An antibody approaching this site had to deal with two kinds of surface at once: a patch crowded with charged side chains, especially arginines, and a neighbouring loop that mixed small nonpolar groups with histidines and exposed backbone. The target was an AraC-type arabinose-binding/dimerisation domain-containing protein from an Alphaproteobacteria bacterium, possibly just one domain of it, and the binder was an antibody Fv. All structures and outcomes here came from modelling, and none was checked at the bench.

Target sequence: MERAAFEARVREQGFDEIVERAMPANEVNAMHAHDFDAQILIVAGQMTMRREFGEHVFHTGEICEITAGTLHEERAGPLGATYVAGRRRRIMAAQ

Starting antibody: VH: EVKLLESGGGLVKPGGSLKLSCTASGISIDDSEMSWVRQIPEKRLEWVASIDDGGPTNYPDSVAGRFTISRDNVRNILYLQMSSLRSEDTALYYCARDIFLLYWGQGTLVTVSS VL: DIVMTQAAFSNPVTLGTSASISCRSTKSISDSNGKTFLYWYLQKPGQSPQLLIYQDDKLLSGVPNRFSSSGSGTDFTLRISRVEAEDVGVYYCAQSLDYNRTFGGGTKLEIK

The predicted pose of the binder on its target:
């Protein structure tokens, strides 16, 4: 998917915070969770996403989805990884 | 391997100021919530600041207006600026990561005493 | 603020038997979707706290399955089956329903 189309799509879905990240070759962002949902487009290189049920490699042009509260680890490929993430904060529901 | 290393603690008089640092490796501080938690004599743990990856900050009433959390995403360093310090702020200060407080540093001791 | 309350000491236990640590909140720590924002941490002597259980009863990977958490509403229990010497330390419950995180006062596990 092209970056501009991805950004337009995720904004329409309520992912109104757009960030770009670059990870050096083989960098690991150790297991963690966020209080937001994310959709992540790989724009260069590749990234391995590891979750409870296993791992998946995402290549340039592919999209990864992570929900709020999901533990995950990211590992950049041998040429690094650059990605664009759309983020959507958890909406506090009235009780 | 994830490492969080706090520094900048020390002895300070009431009314004084101190800036704590937390150097992170093995994680990116700009991709998750970061927090400061203090341990007051013996066992009590108290959350004192958090900064979301989008920038919003939160504080309990006990420190609001006196403490400021911030970060340098390029250097991967989290800060806690403390001012108007009181004796009850004496504690071991930990930095911690993420919304679950999954990773903790070893802490840096702040002593507020005349 | 939501106050989390723990007794300062557990009932002493013999190695190899089970221990229970109680935690009570002053109001519900569940959101409207039924998710409970309860956490358990262990602080071993001379160490920083470490996460054992997150979001109610979810066991962190690498933590032995002899640890479990149960409870509802405002009353929660951490159970340790077959207590080992390495389990010695102070156990803290915590909540993060809103942004205002609070911790219990800690319960020291005593072994006979």

Numbering runs sequentially along each chain. Antibody residues carry a VH or VL label, and unlabelled residues belong to the target.

The starting design, which served as the initial running best, bound mainly through VH in the model. CDR-H3 lay along the loop from Met31 to Asp35, CDR-H2 faced Arg87 and Arg89, and CDR-H1 reached Arg21 and Asn29.

The first mutant, VL N33F, replaced a CDR-L1 asparagine that had no stable contact with the target. Computed binding went down. No reliable pose emerged, so the loss could not be traced to a particular interaction.

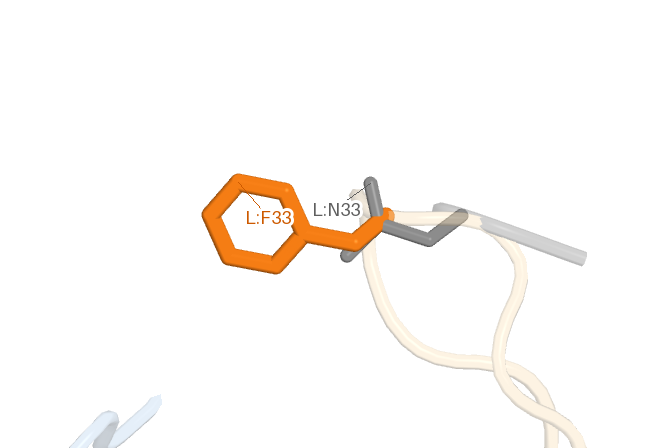
VL N33F, with the old side chain in gray and the new one in orange; target residues, blue in these close-ups, are too distant to appear here. Throughout, dashed lines are the polar contacts of just the one model drawn; the text follows the consensus of the predictions, so the two can differ.

In CDR-L3, VL Y99N exchanged a tyrosine that made no lasting contact for a smaller amide. Predicted binding held level. The asparagine did not engage the target either, and a backbone hydrogen bond between VH Asp30 and Arg21 disappeared at no evident cost.

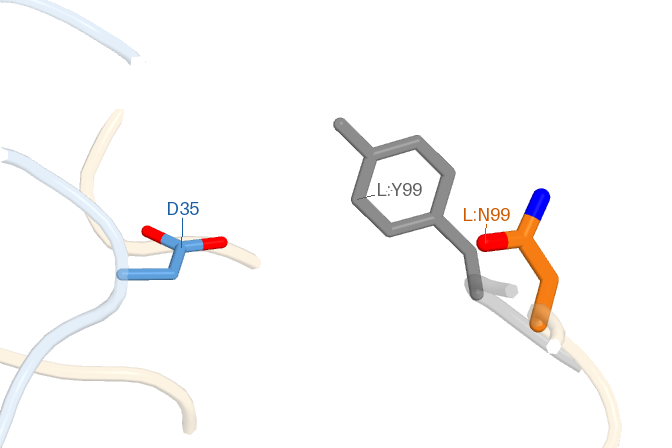
VL Y99N with the target's Asp35.

VL S30T added a methyl group to a CDR-L1 serine that stood clear of the target. Computed binding was essentially unchanged. The threonine also found no partner, as might be expected of a conservative substitution outside the interface.

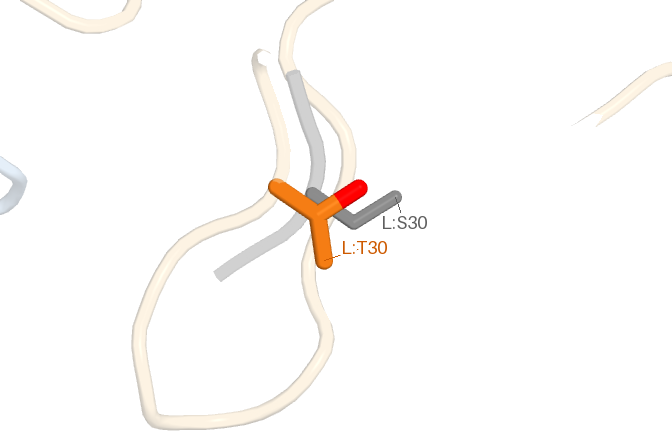
VL S30T, with no target residue near enough to draw.

VH G54L put a side chain on a CDR-H2 glycine that only grazed Glu17 and Arg89. This was predicted to boost binding, and the mutant became the running best. The leucine rested against Glu17, Val19 and Arg87, all on strands. Glutamate and arginine have nonpolar stems beneath their charged tips, and together with the valine these probably offered a hydrophobic surface that glycine had left uncovered. Elsewhere, VH Arg97 gained a hydrogen bond to the Met31 backbone, while VH Asp30 lost its salt bridge to Arg21 and VH Asp53 drew away from Phe36.

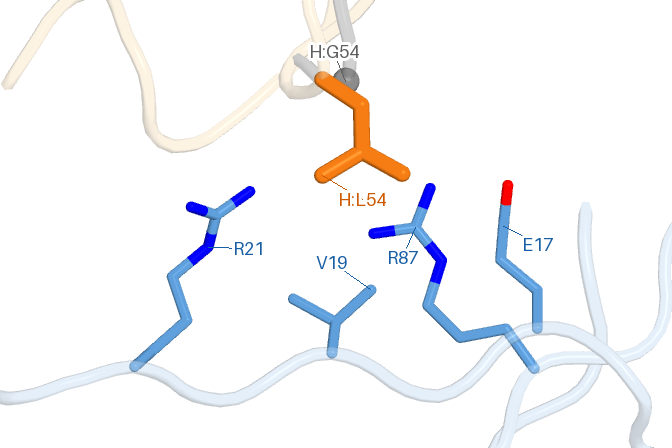
VH G54L among Glu17, Val19, Arg21 and Arg87, with the old binder laid onto the new pose.

VL Y99W enlarged the CDR-L3 tyrosine, which now just brushed Met92. It made no real difference to computed binding. The tryptophan merely brushed the same methionine, so the larger ring apparently found little more to cover.

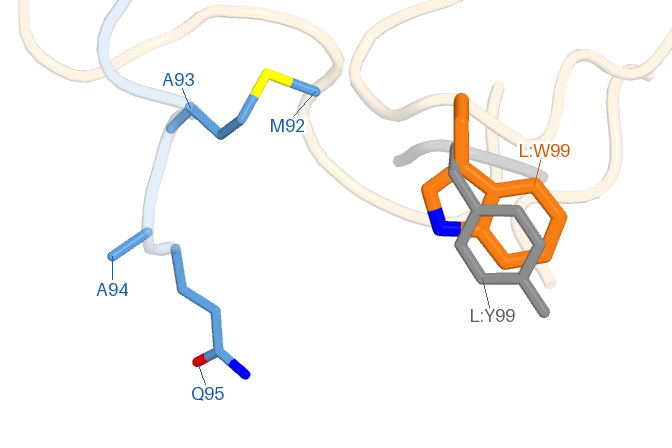
VL Y99W beside Met92, Ala93, Ala94 and Gln95.

VL N33F was then tried on the leucine-bearing design, where the asparagine still lacked a steady partner. Computed binding fell. The phenylalanine made no stable contact, and VH Arg97 lost its bond to the Met31 backbone. Exposing a hydrophobic ring or disturbing CDR-L1 could have been costly, but the contacts left the cause unclear.

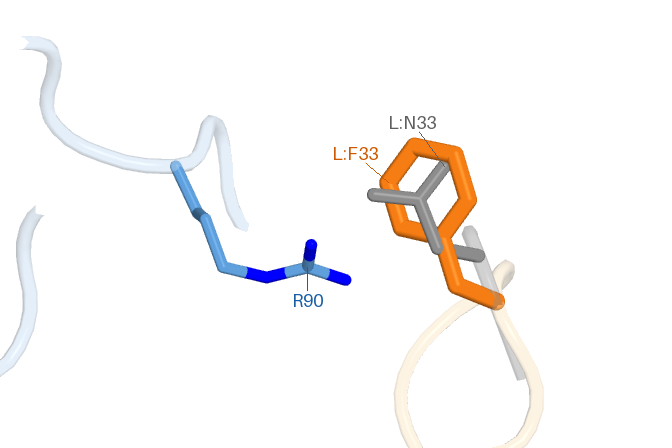
VL N33F with the target's Arg90.

VH L54D swapped the leucine lying on Glu17, Val19 and Arg87 for an acid of similar shape. Computed binding dropped sharply. The aspartate formed a salt bridge with Arg89, but it also sat close to the negative charge of Glu17, and the bond from VH Arg97 to Met31 was lost. Repulsion and the loss of nonpolar packing likely outweighed the new ion pair.

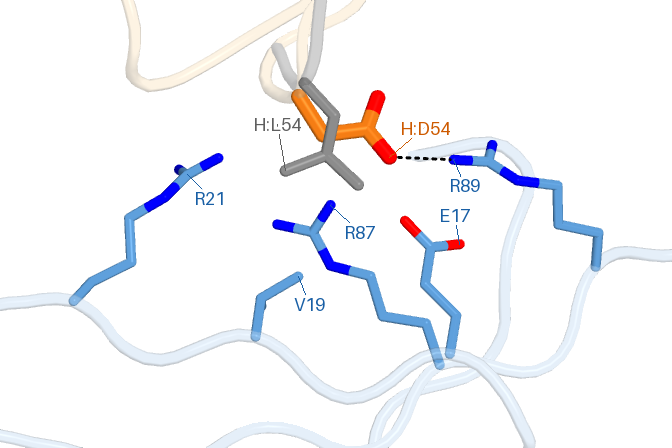
VH L54D surrounded by Glu17, Val19, Arg21, Arg87 and Arg89.

One position earlier, VH D53Y replaced an aspartate that formed salt bridges with Arg21 and Arg87. The substitution was predicted to diminish binding. The tyrosine settled against Asp35 and Phe36, and the pose shifted: VH Tyr103 engaged Met31, but VH Leu54 left Glu17 and VH Asp31 stopped packing on Asn29. The ring's new contacts seemed a poor trade for a charge that complemented the arginines.

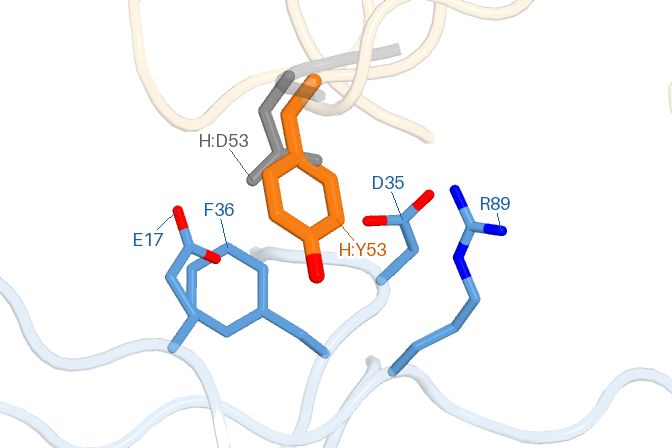
VH D53Y near Glu17, Asp35, Phe36 and Arg89, with the old binder superposed on the new pose.

VH G26L/S28I altered CDR-H1, where the glycine lightly touched Val28 and Ala30 and the serine skimmed Glu27. Computed binding stayed about where it was. VH Leu26 packed on Val28 and made a backbone hydrogen bond with Ala30, while VH Ile28 lay against Met23, Glu27 and Asn29. VH Asp30 and VH Asp31 gained polar contacts too, but VH Leu54 slipped off Val19. Gains and losses may have cancelled, and the busier interface was not carried forward.

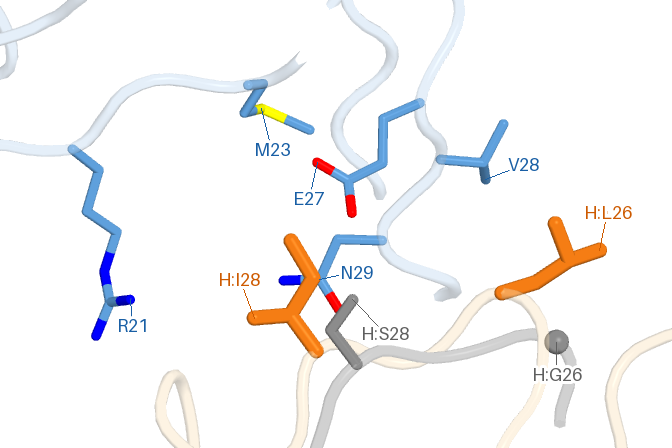
VH G26L/S28I alongside Arg21, Met23, Glu27, Val28 and Asn29.

VH Y59F removed the hydroxyl from a CDR-H2 tyrosine with no persistent target contact. Predicted binding was about the same. The phenylalanine also stayed off the target, suggesting that the hydroxyl had contributed little.

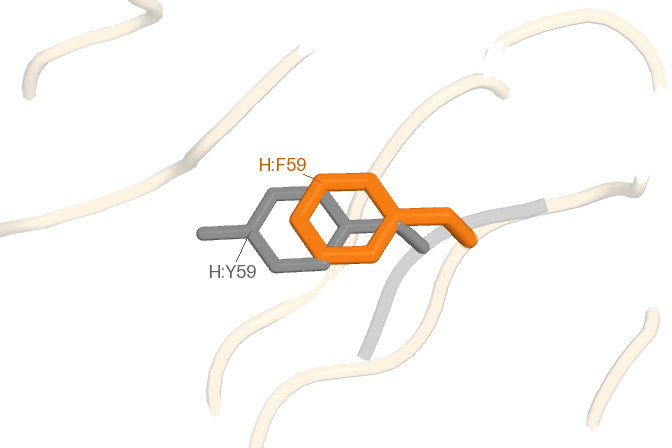
VH Y59F, with no target residue within drawing range.

The next mutant combined VH I99R with VL S96R. The CDR-H3 isoleucine had packed along Ala33, His34 and Asp35, and the CDR-L3 serine had made a backbone hydrogen bond with Arg90. Computed binding went down steeply, and the model gave no trustworthy pose. Lost packing and added positive charge near Arg90 were both plausible causes, but neither substitution was tested alone.

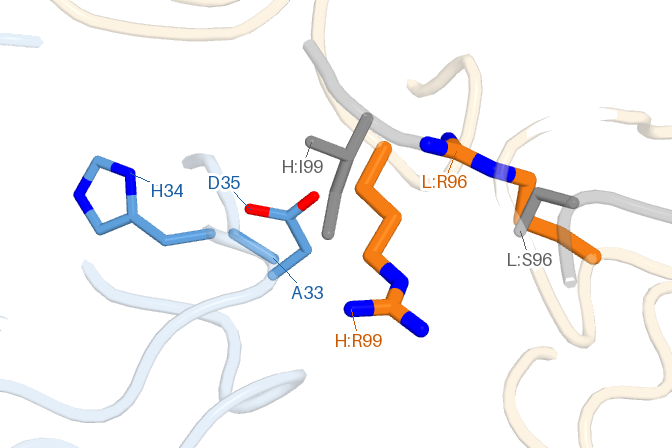
VH I99R/VL S96R with Ala33, His34 and Asp35.

VH D31Y/F100H changed CDR-H1 and CDR-H3 together. The aspartate had packed on Asn29 while sitting near the like charge of Glu27, and the phenylalanine had lain against Ala33, Gly69 and Leu71. Computed binding went up, making this the running best. VH Tyr31 spread over Arg21, Met23 and Asn29, while VH His100 kept the old ring's packing and added a hydrogen bond to the Gly69 backbone. Relief of repulsion, broader packing and the new bond could each have helped, so the credit belonged to the pair.

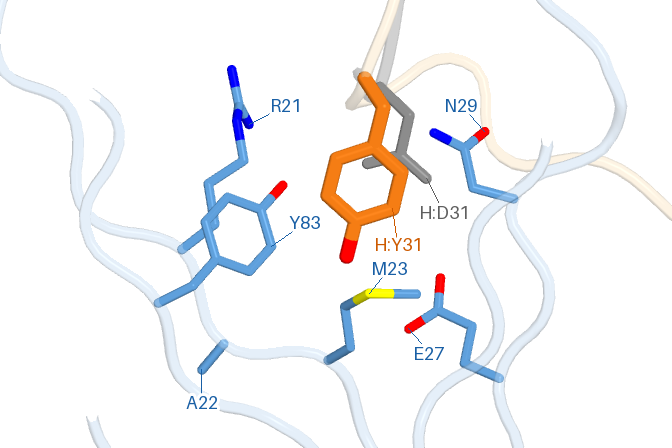
The VH D31Y substitution amid Arg21, Ala22, Met23, Glu27, Asn29 and Tyr83.

VH D52A/Y103F removed a CDR-H2 carboxylate paired with Arg89 and the hydroxyl of a CDR-H3 tyrosine that grazed Ala30 and Met31. Together they were predicted to diminish binding. The alanine had no steady contact, the phenylalanine only skimmed Met31, and VH Glu33 now lay near the like charge of Asp35. The missing salt bridge was a likely contributor, although its effect was not isolated.

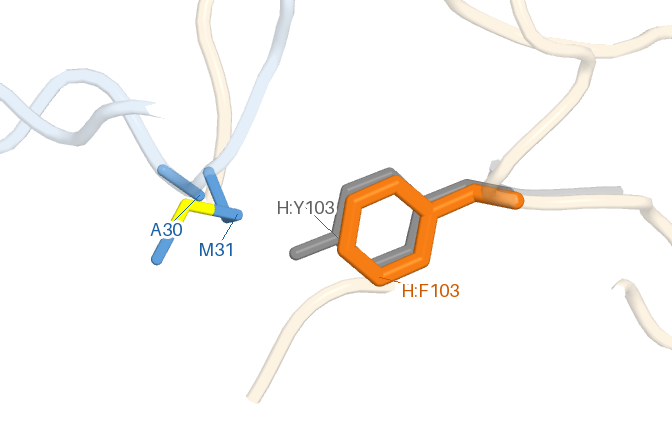
The VH Y103F substitution next to Ala30 and Met31.

VH S32V made a CDR-H1 serine that packed on His32 branched and nonpolar. Computed binding rose, and this mutant took over as the running best. The valine packed on the same histidine, perhaps fitting its ring more snugly. The contacts alone did not explain the gain, since several lapsed, including those of VH Tyr31 with Asn29 and VH Arg97 with His32.

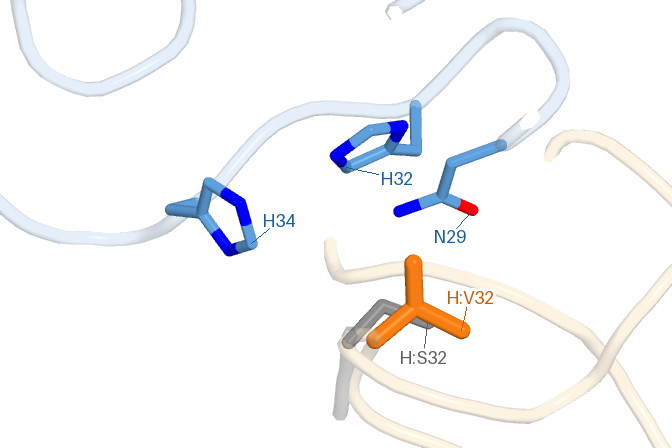
VH S32V beside Asn29, His32 and His34.

VH D53T placed a small neutral side chain where the aspartate paired with Arg87. A large fall in computed binding followed. The threonine made only glancing contact with Phe36, Arg87 and Arg89, VH Leu54 came away from Val19 and Arg87, and VH Arg97 lost its hydrogen bond to Asn29. As with tyrosine here, removing the acid disturbed the adjacent leucine, suggesting that the salt bridge also helped position CDR-H2.

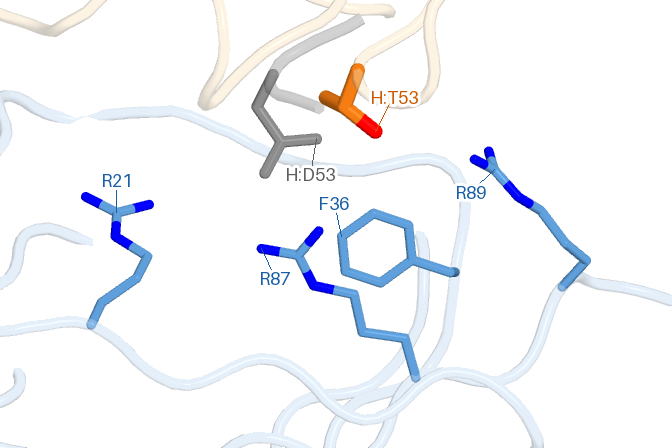
VH D53T with Arg21, Phe36, Arg87 and Arg89.

VH L54G restored the original glycine in place of the leucine on Glu17, Val19 and Arg87. Computed binding declined. The glycine had no stable contact, and new hydrogen bonds from VL Tyr54 and VL Ser61 to Glu52 did not compensate. This reversal supported the inference that the leucine's packing mattered.

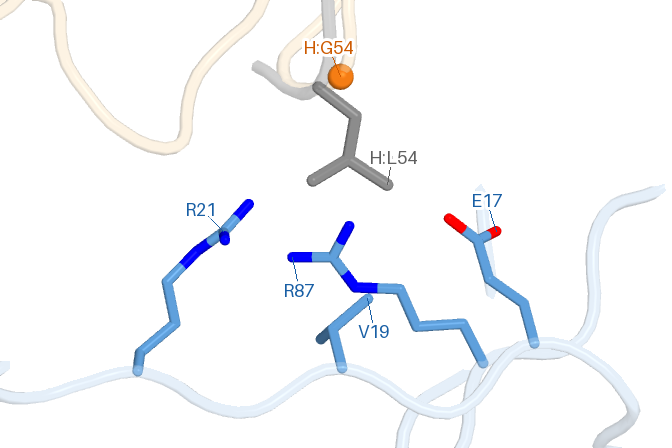
VH L54G opposite Glu17, Val19, Arg21 and Arg87.

VH V32I/R97K made two conservative changes. The valine had packed on His32, and the CDR-H3 arginine had hydrogen-bonded to Asn29 and the backbone of Ala30 and Met31. Computed binding went down. The isoleucine still touched His32, but the lysine only brushed Ala30 and His32. Lysine keeps the charge but lacks arginine's broad, planar array of hydrogen-bond donors, which may explain the loss, though the bulkier isoleucine could also have contributed.

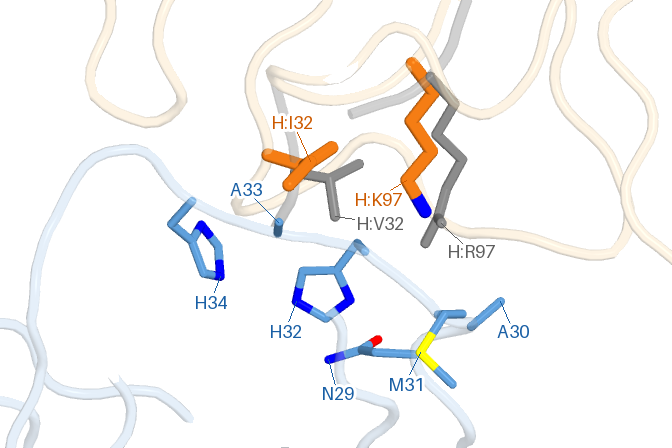
VH V32I/R97K along the target from Asn29 to His34.

The best design overall was therefore VH D31Y/S32V/G54L/F100H with VL unchanged. Its computed binding was far above that of the start, and its interface was modelled with confidence.

Final antibody: VH: EVKLLESGGGLVKPGGSLKLSCTASGISIDYVEMSWVRQIPEKRLEWVASIDDLGPTNYPDSVAGRFTISRDNVRNILYLQMSSLRSEDTALYYCARDIHLLYWGQGTLVTVSS VL: DIVMTQAAFSNPVTLGTSASISCRSTKSISDSNGKTFLYWYLQKPGQSPQLLIYQDDKLLSGVPNRFSSSGSGTDFTLRISRVEAEDVGVYYCAQSLDYNRTFGGGTKLEIK

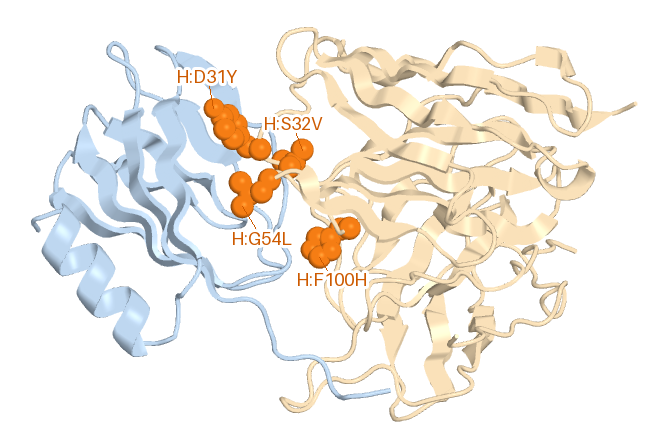
The whole final complex, with the target in pale blue, the binder in pale orange and the side chains that differ from the start as orange spheres.

Taken together, the predictions favored a binder that matched this target position by position. In CDR-H2, they favored acids at VH 52 and especially VH 53, facing Arg87 and Arg89, followed by a nonpolar leucine at VH 54 over Glu17, Val19 and Arg87. In CDR-H1, the preferred design had tyrosine at VH 31 against Arg21 and valine at VH 32 against His32. In CDR-H3, it used VH Arg97 and VH Asp98 to bond with the loop's backbone, VH Ile99 to pack along Ala33 to Asp35, and VH His100 to combine ring packing with a bond to Gly69. VL gave support at Arg90 and Leu71, and none of its substitutions helped. The predictions argued against an acid next to Glu17, a neutral residue at VH 53, phenylalanine at VL 33, and arginines at VH 99 and VL 96 together, and they urged caution in treating lysine as a stand-in for VH Arg97.